Q: The target is an ABM domain-containing protein from the Terrabacteria group: MYTVMNRIPVPAAGAAAFEERFAVSMRETLLGVPGLQKARLLRPQEESGTYVAVMDFTSADAFAAWMQSDSFRTAHGPSTGGMDSQVETFETVASVGA

The starting design is an 85-residue minibinder: SLEENREWIQEIAREDLEIMERAEAEGRPRSPKSLSWLYLYLRVSPLRDDPVIRRAIEEYRAAFREPDPEEARRKAKEALRLLIA

Folding the sequences together gives this model.
């Protein structure tokens, strides 16, 4: 499992609007993406204001293919307005559950 | 296409450079890591073996390793300028 985490600081005043817009974008661009097992937007439980978008891919190759897709370009093109996005990638080395 | 891929890279690089420069002018400079998508895209792009793209990747890596924030931003902007050219 190849996991992508995107840390997005969002001011409290705009948080509800951000959640709504991000959820719409997820539904519009991520359904049917090959190798994408799950995508989540995580709301911070502390006052940090930093959301985490998590995507679980079956492989690094699936992630690479997604980044080359029209779906990625639609969601991450110049129209994103320079939103702070600190993105890191991880390989799962241990897990419990299904 | 490769042409569409190159044009998209240039457009994002222009936007990222403008963002960094504006943030610096406003007294709130942004770490290169806060604009990470382009770097990740370059590494998996069909153009990743292009000499200019390879150089930009190297400058990004140097920026990410650089402990001096001003020098880190300078290196990241150099990567962006290579991509725009």
């Amino acid at each position: 499992m190849y996991t992508v985490m995107n840390r997005i600081p969002v001011p409290a005043a705009g948080a509800a609007a951000f959640e709504e817009r991000f959820a719409v974008s997820m539904r519009e661009t991520l359904l049917g993406v090959p190798g994408l097992q799950k995508a989540r937007l995580l709301r911070p439980q502390e006052e940090s204001g930093t959301y985490v978008a998590v995507m679980d891919f079956t492989s690094a190759d699936a992630f690479a293919a997604w980044m080359q897709s029209d779906s990625f370009r639609t969601a991450h093109g110049p129209s994103t307005g320079g939103m702070d996005s600190q993105v890191e990638t991880f390989e799962t080395v241990a897990s419990v559950g299904a | 296409s490769l042409e569409e891929n190159r044009e998209w890279i240039q457009e994002i690089a222009r936007e990222d450079l403008e963002i960094m420069e504006r943030a610096e002018a406003e007294g709130r400079p942004r770490s290169p890591k806060s604009l990470s998508w382009l770097y990740l895209y370059l590494r998996v792009s069909p153009l990743r073996d292009d000499p200019v793209i390879r150089r930009a990747i190297e400058e990004y890596r140097a920026a990410f390793r650089e402990p001096d924030p001003e020098e880190a931003r300078r290196k990241a902007k150099e990567a962006l300028r290579l991509l725009i050219a």

How does it sit?

A: Structures and binding changes here all come from computer prediction, with no laboratory measurement. The binder's first helix lays Trp8, Glu11, Ile12, Glu15 and Ile19 along the target's Arg73 to Gly82 stretch. On its second helix, Ser34 and Ser36 hydrogen-bond to the target's backbone at Ser85 and Val87, while Trp37, Leu40, Tyr41 and Val44 cover a largely hydrophobic patch around target Met67. This design is our first baseline.

Q: What happens when the binder carries p.Ser34Thr + p.Leu35Tyr + p.Val44Met?

A: The variant ranks about level, so the baseline stays. Thr34 loses the backbone hydrogen bond to target Ser85, but Tyr35 makes one to target Val87, possibly compensating. Met44 reaches target Ala60 and Phe63 while giving up Met67 and Gln68.

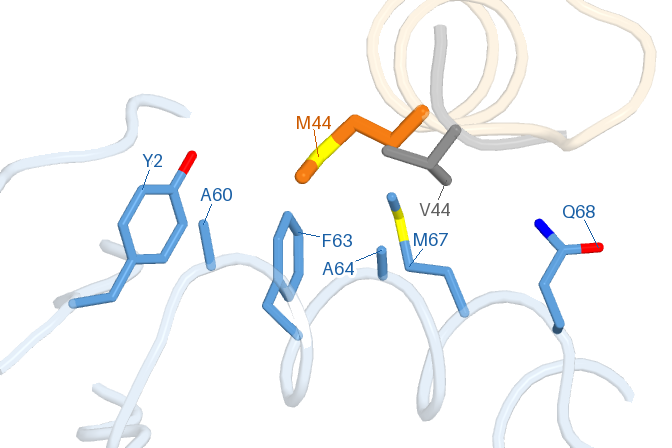
The p.Val44Met site near target Ala60, Phe63, Ala64, Met67 and Gln68, with the old side chain gray, the new one orange and target residues blue. Each close-up shows one of several predicted models, with close polar atoms joined by dashes; the text counts only contacts that most of the models share.

Q: And p.Ser34Pro + p.Ser45Asn?

A: Predicted affinity falls. Pro34 rests against target Asp84 without the backbone bond to Ser85, plausibly because proline has no amide hydrogen to donate. Asn45 loses a faint contact with target Gln68, and neither mutation is isolated.

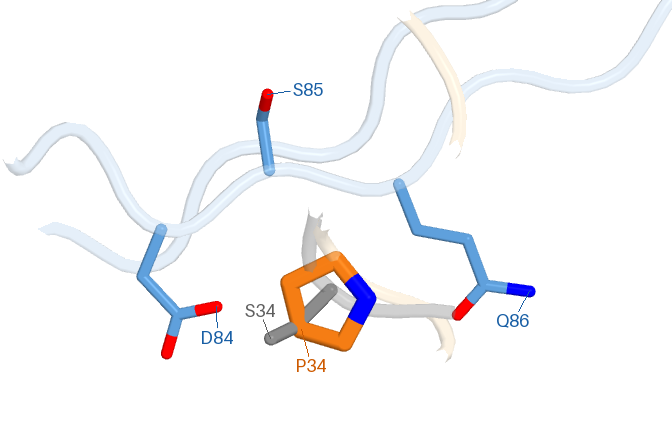
The p.Ser34Pro site beside target Asp84, Ser85 and Gln86.

Q: What about p.Lys33Val + p.Ser34Tyr + p.Ser36Phe?

A: This ranks far lower, with no reliable binding geometry. The two serines were bonded to the target's strand edge, and aromatic rings may crowd that close approach, though Val33 could also contribute.

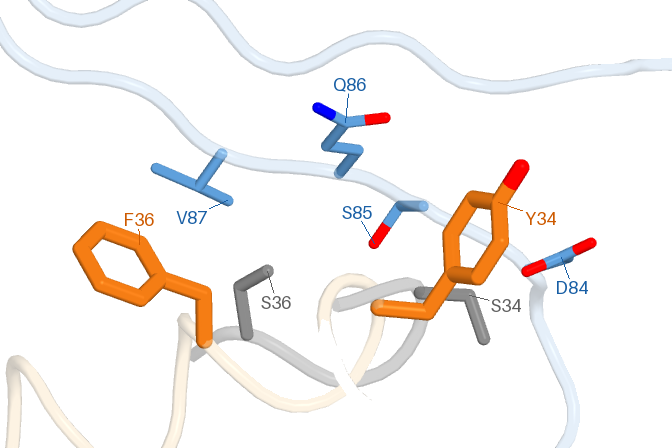
The p.Ser34Tyr + p.Ser36Phe sites along target Asp84 to Val87.

Q: What does p.Trp37Ile do?

A: It is expected to reduce affinity, and the binder's placement becomes uncertain. Trp37 nestles among target Phe63, Trp66, Met67, Phe72, His76 and Val87, a pocket that isoleucine is probably too small to fill.

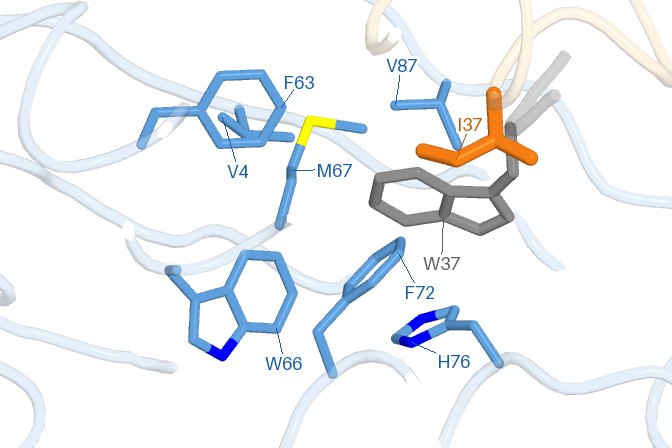
The p.Trp37Ile site among target Phe63, Trp66, Met67, Phe72, His76 and Val87.

Q: How does p.Ser34Asp + p.Asp49Asn fare?

A: Computed binding goes up, making this the baseline. Position 34 switches its backbone bond from target Ser85 to Gln86. On the binder's first helix, Trp8 and Ile12 gain target Met83, and Glu15 bonds to the backbone of target Ser79. Residue 49 has no stable target contact in either form, so Asp34 is the likelier cause, though it is not isolated.

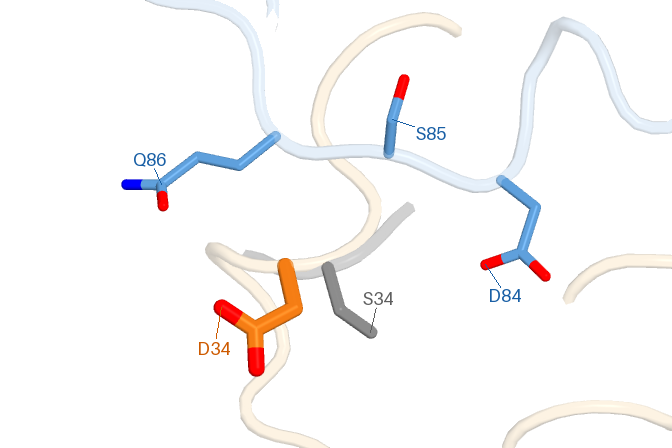
The p.Ser34Asp site beside target Asp84, Ser85 and Gln86.

Q: And p.Asp16Leu, on the first helix?

A: Predicted affinity rises, and the mutation is carried forward. Aspartate only grazed target Met83, whereas leucine packs against it. A nonpolar side chain presumably suits methionine better than a carboxylate, which is costly to strip of water.

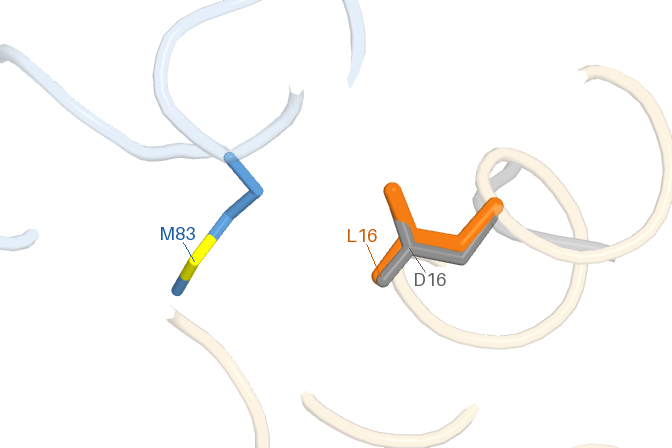
The p.Asp16Leu site next to target Met83.

Q: What comes of p.Ile12Met?

A: It ranks lower. Methionine retains target Pro78 and Met83 and adds Gly77, so the contacts do not explain the drop. Isoleucine's more rigid shape may matter.

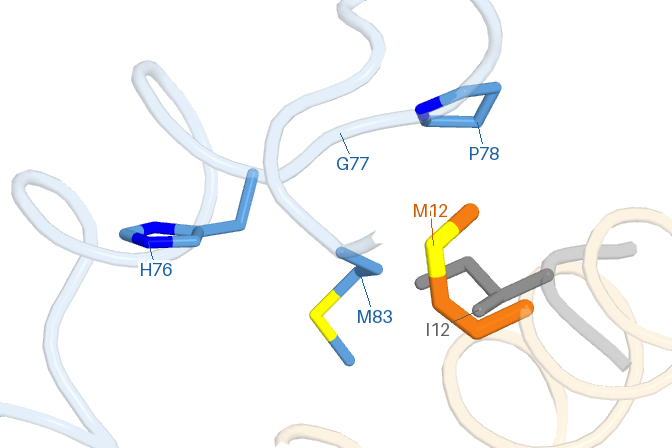
The p.Ile12Met site near target His76, Gly77, Pro78 and Met83.

Q: What about p.Glu15Lys + p.Arg30Glu + p.Ser36Lys?

A: Computed binding goes down sharply. The binder's loop residue Arg30 had a salt bridge with target Asp84, which a like-charged glutamate cannot keep. Lys36 loses serine's bonds to target Ser85 and Val87, and Lys15 bonds to the backbone of target Pro78 instead of Ser79. Any of these could contribute.

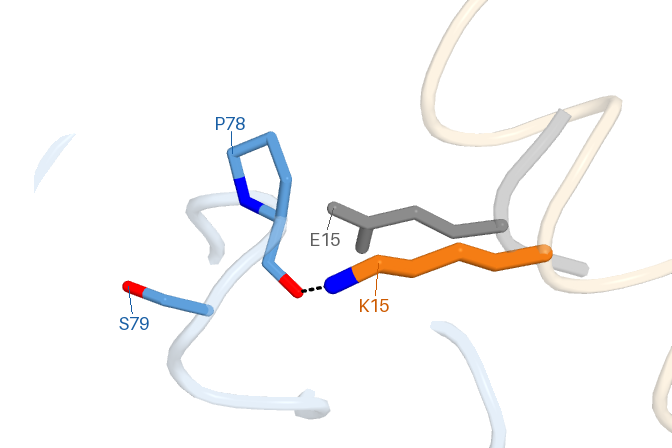
The p.Glu15Lys site beside target Pro78 and Ser79.

Q: And p.Trp8Ile + p.Ile12Leu + p.Leu16Tyr?

A: Predicted affinity falls steeply. Trp8 spanned target Phe72, Arg73, Gly77, Pro78 and Met83, but Ile8 keeps only Arg73. Leu12 merely brushes target Pro78, while Tyr16 touches both Pro78 and Met83. The first helix seems to lose its fit against this loop.

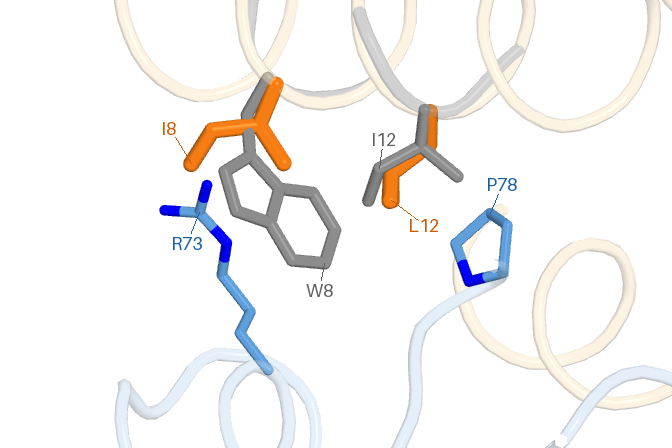
The p.Trp8Ile + p.Ile12Leu sites near target Arg73 and Pro78, with the old binder superimposed on the new pose.

Q: What does p.Asp34Thr do?

A: The variant ranks much lower. The backbone bond to target Gln86 disappears, and binder Trp8 slips off target Gly77, Pro78 and Met83. Threonine's branching may hinder backbone pairing here. It also lost its backbone bond in the earlier, level-ranking variant, where Tyr35 supplied another.

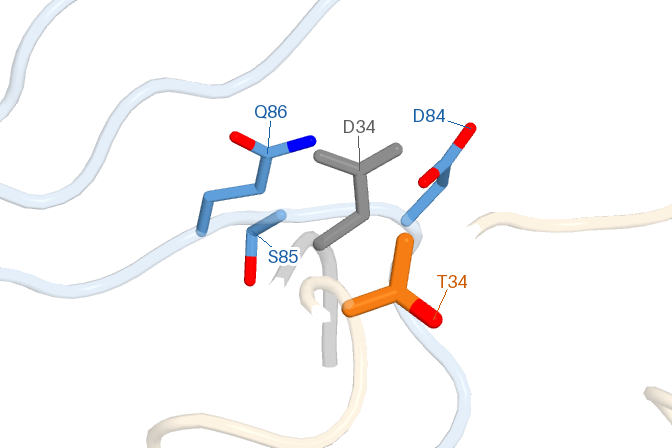
The p.Asp34Thr site beside target Asp84, Ser85 and Gln86.

Q: How about p.Ile12Met + p.Glu15Ala + p.Ser36Gly?

A: These are expected to reduce affinity greatly. Ala15 loses the bond to target Ser79, and Gly36 loses those to target Ser85 and Val87. Met12 again adds target Gly77 and already ranked lower alone, but the lost hydrogen bonds probably deepen the drop.

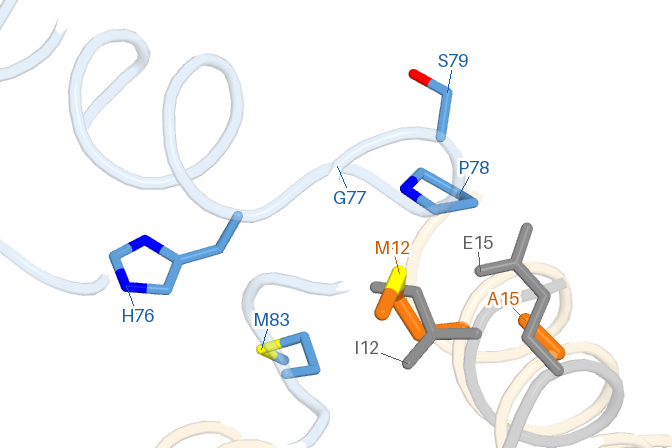
The p.Ile12Met + p.Glu15Ala sites near target His76 to Ser79 and Met83.

Q: And p.Lys75Arg?

A: Computed binding is essentially unchanged, and the baseline stands. This position on the binder's fourth helix keeps its positive charge and has no lasting target contact with either residue.

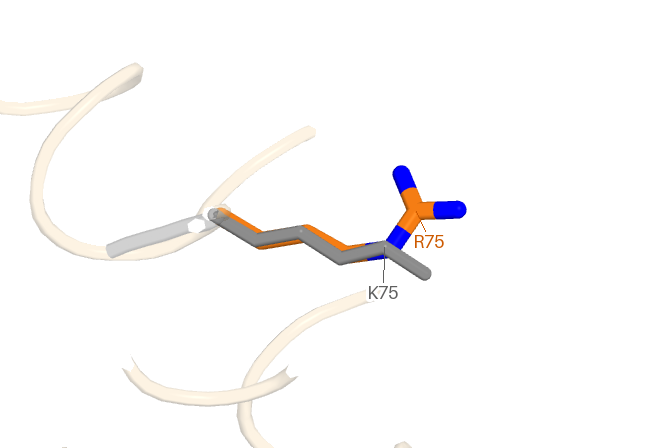
The p.Lys75Arg site, with no target residue close enough to be drawn.

Q: What happens with p.Ile19Arg + p.Asp34Arg + p.Tyr60Leu?

A: The variant ranks higher and becomes the baseline. Arg19 adds a salt bridge to isoleucine's packing on target Asp84. Arg34 bridges to the same aspartate, bonds to its backbone, and moves its own backbone pairing from target Gln86 to Ser85. Binder residue 60 stays off the interface. Charge complementarity is a plausible explanation, but no single mutation can be credited.

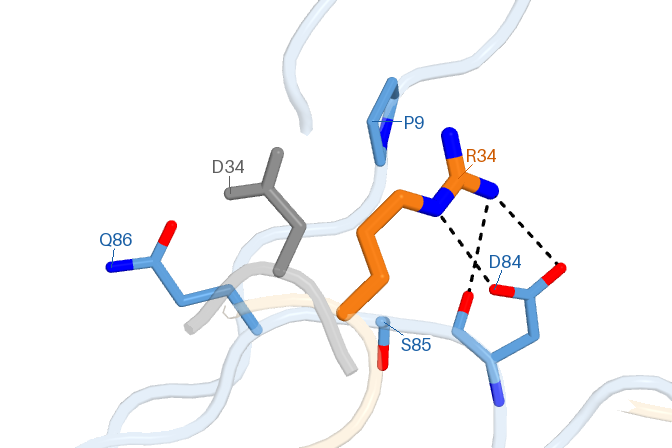
The p.Asp34Arg site near target Pro9, Asp84, Ser85 and Gln86.

Q: And p.Asn5Glu?

A: It is expected to enhance affinity, and it joins the baseline. Early in the first helix, asparagine hardly reached target Arg73. Glutamate, longer and negatively charged, forms a salt bridge with it, which likely accounts for the gain.

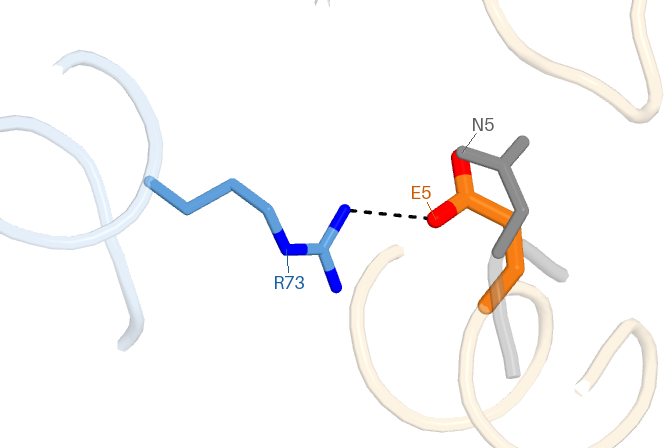
The p.Asn5Glu site facing target Arg73.

Q: What about p.Glu11Leu + p.Arg19Lys + p.Val44Ser?

A: Predicted affinity falls. Leu11 still touches target Pro78, and Lys19 keeps the salt bridge to target Asp84 without arginine's packing. Ser44 hydrogen-bonds to target Gln68 but loses Met67, and binder Leu16 leaves target Met83. Thinner nonpolar packing may be the shared cost.

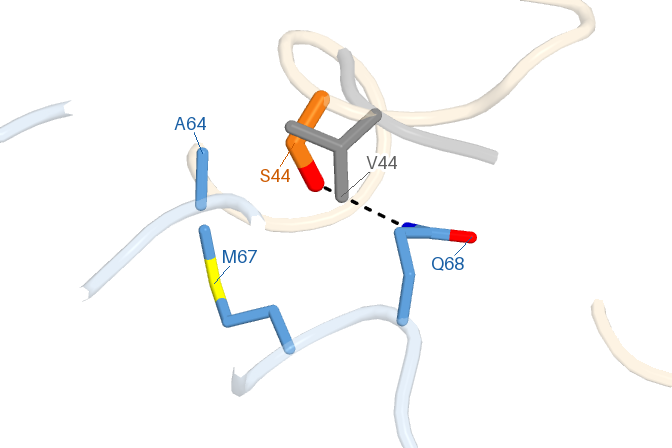
The p.Val44Ser site near target Ala64, Met67 and Gln68.

Q: How does p.Glu5Leu + p.Leu40Tyr fare?

A: Computed binding goes down a long way. Leu5 forfeits the salt bridge with target Arg73, and Tyr40 trades target Phe63 for Thr89. Binder Tyr41 also loses its bond to that arginine, so the larger ring may unsettle the second helix, although the two effects cannot be separated.

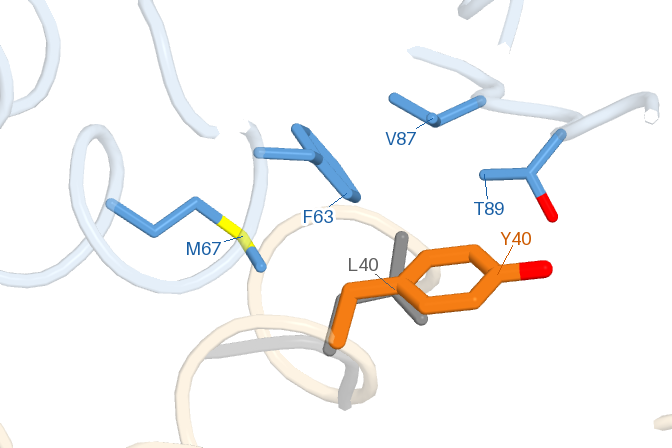
The p.Leu40Tyr site among target Phe63, Met67, Val87 and Thr89.

Q: And p.Glu11Asp + p.Trp37His?

A: This ranks lower. Asp11 retains target Pro78. His37 still touches target Phe72, His76, Met83 and Val87, but loses Met55, Phe63, Trp66 and Met67, along with hydrogen bonds to Asn6 and Ser85. As with isoleucine, the pocket is probably underfilled.

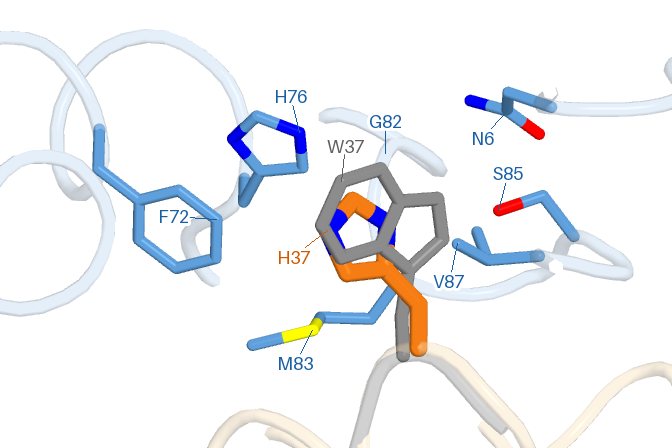
The p.Trp37His site among target Asn6, Phe72, His76, Met83, Ser85 and Val87.

Q: What comes of p.Trp8Leu + p.Arg34Gly?

A: Predicted affinity falls heavily, and no dependable pose emerges. The mutations remove both the broad ring lying on target Arg73, Gly77, Pro78 and Met83 and an arginine paired with target Asp84. Weakening both helices' anchors together may be too much.

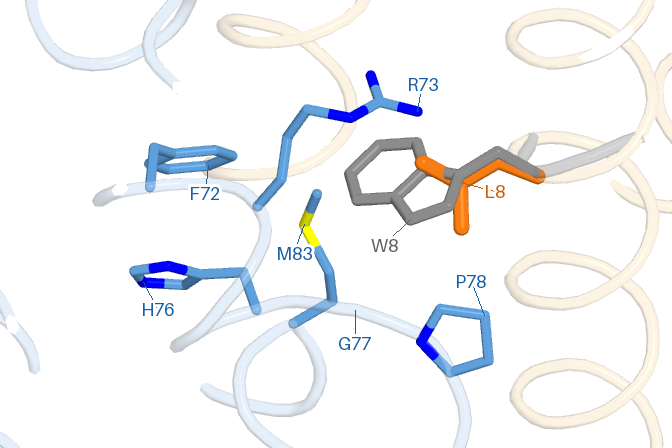
The p.Trp8Leu site near target Arg73, Gly77, Pro78 and Met83, with the variant superimposed on the earlier design's pose.

Q: Which design is best overall?

A: The baseline reached with p.Asn5Glu ranks far higher than the start and has a confidently predicted interface. Altogether it carries p.Asn5Glu + p.Asp16Leu + p.Ile19Arg + p.Ser34Arg + p.Asp49Asn + p.Tyr60Leu.

Its sequence is: SLEEEREWIQEIARELLERMERAEAEGRPRSPKRLSWLYLYLRVSPLRNDPVIRRAIEELRAAFREPDPEEARRKAKEALRLLIA

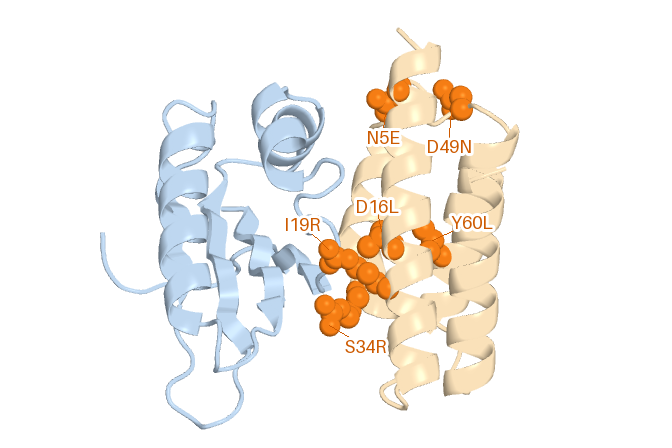
The whole final complex, with the target pale blue, the binder pale orange and side chains that differ from the start as orange spheres.

Q: What does this target want from a binder?

A: The predictions favor tryptophan at binder position 37 to fill the target's hydrophobic pocket, flanked by Leu40, Tyr41 and Val44 over target Met67. On the first helix, they favor Trp8, Ile12 and Leu16 against the target loop carrying Pro78 and Met83, with Glu15 bonding to its backbone.

Around this core they favor complementary charges: binder Glu5 for target Arg73, and binder Arg19, Arg30 and Arg34 for target Asp84. Position 34 should preserve backbone pairing with the target's strand, as both aspartate and arginine do, with serine kept at 36.

They disfavor smaller residues at binder position 37, methionine at 12, aspartate at 16 and threonine at 34. Shrinking Trp8, enlarging Leu40, replacing Ser36 and putting proline at 34 also look risky, though that evidence comes only from combined mutations.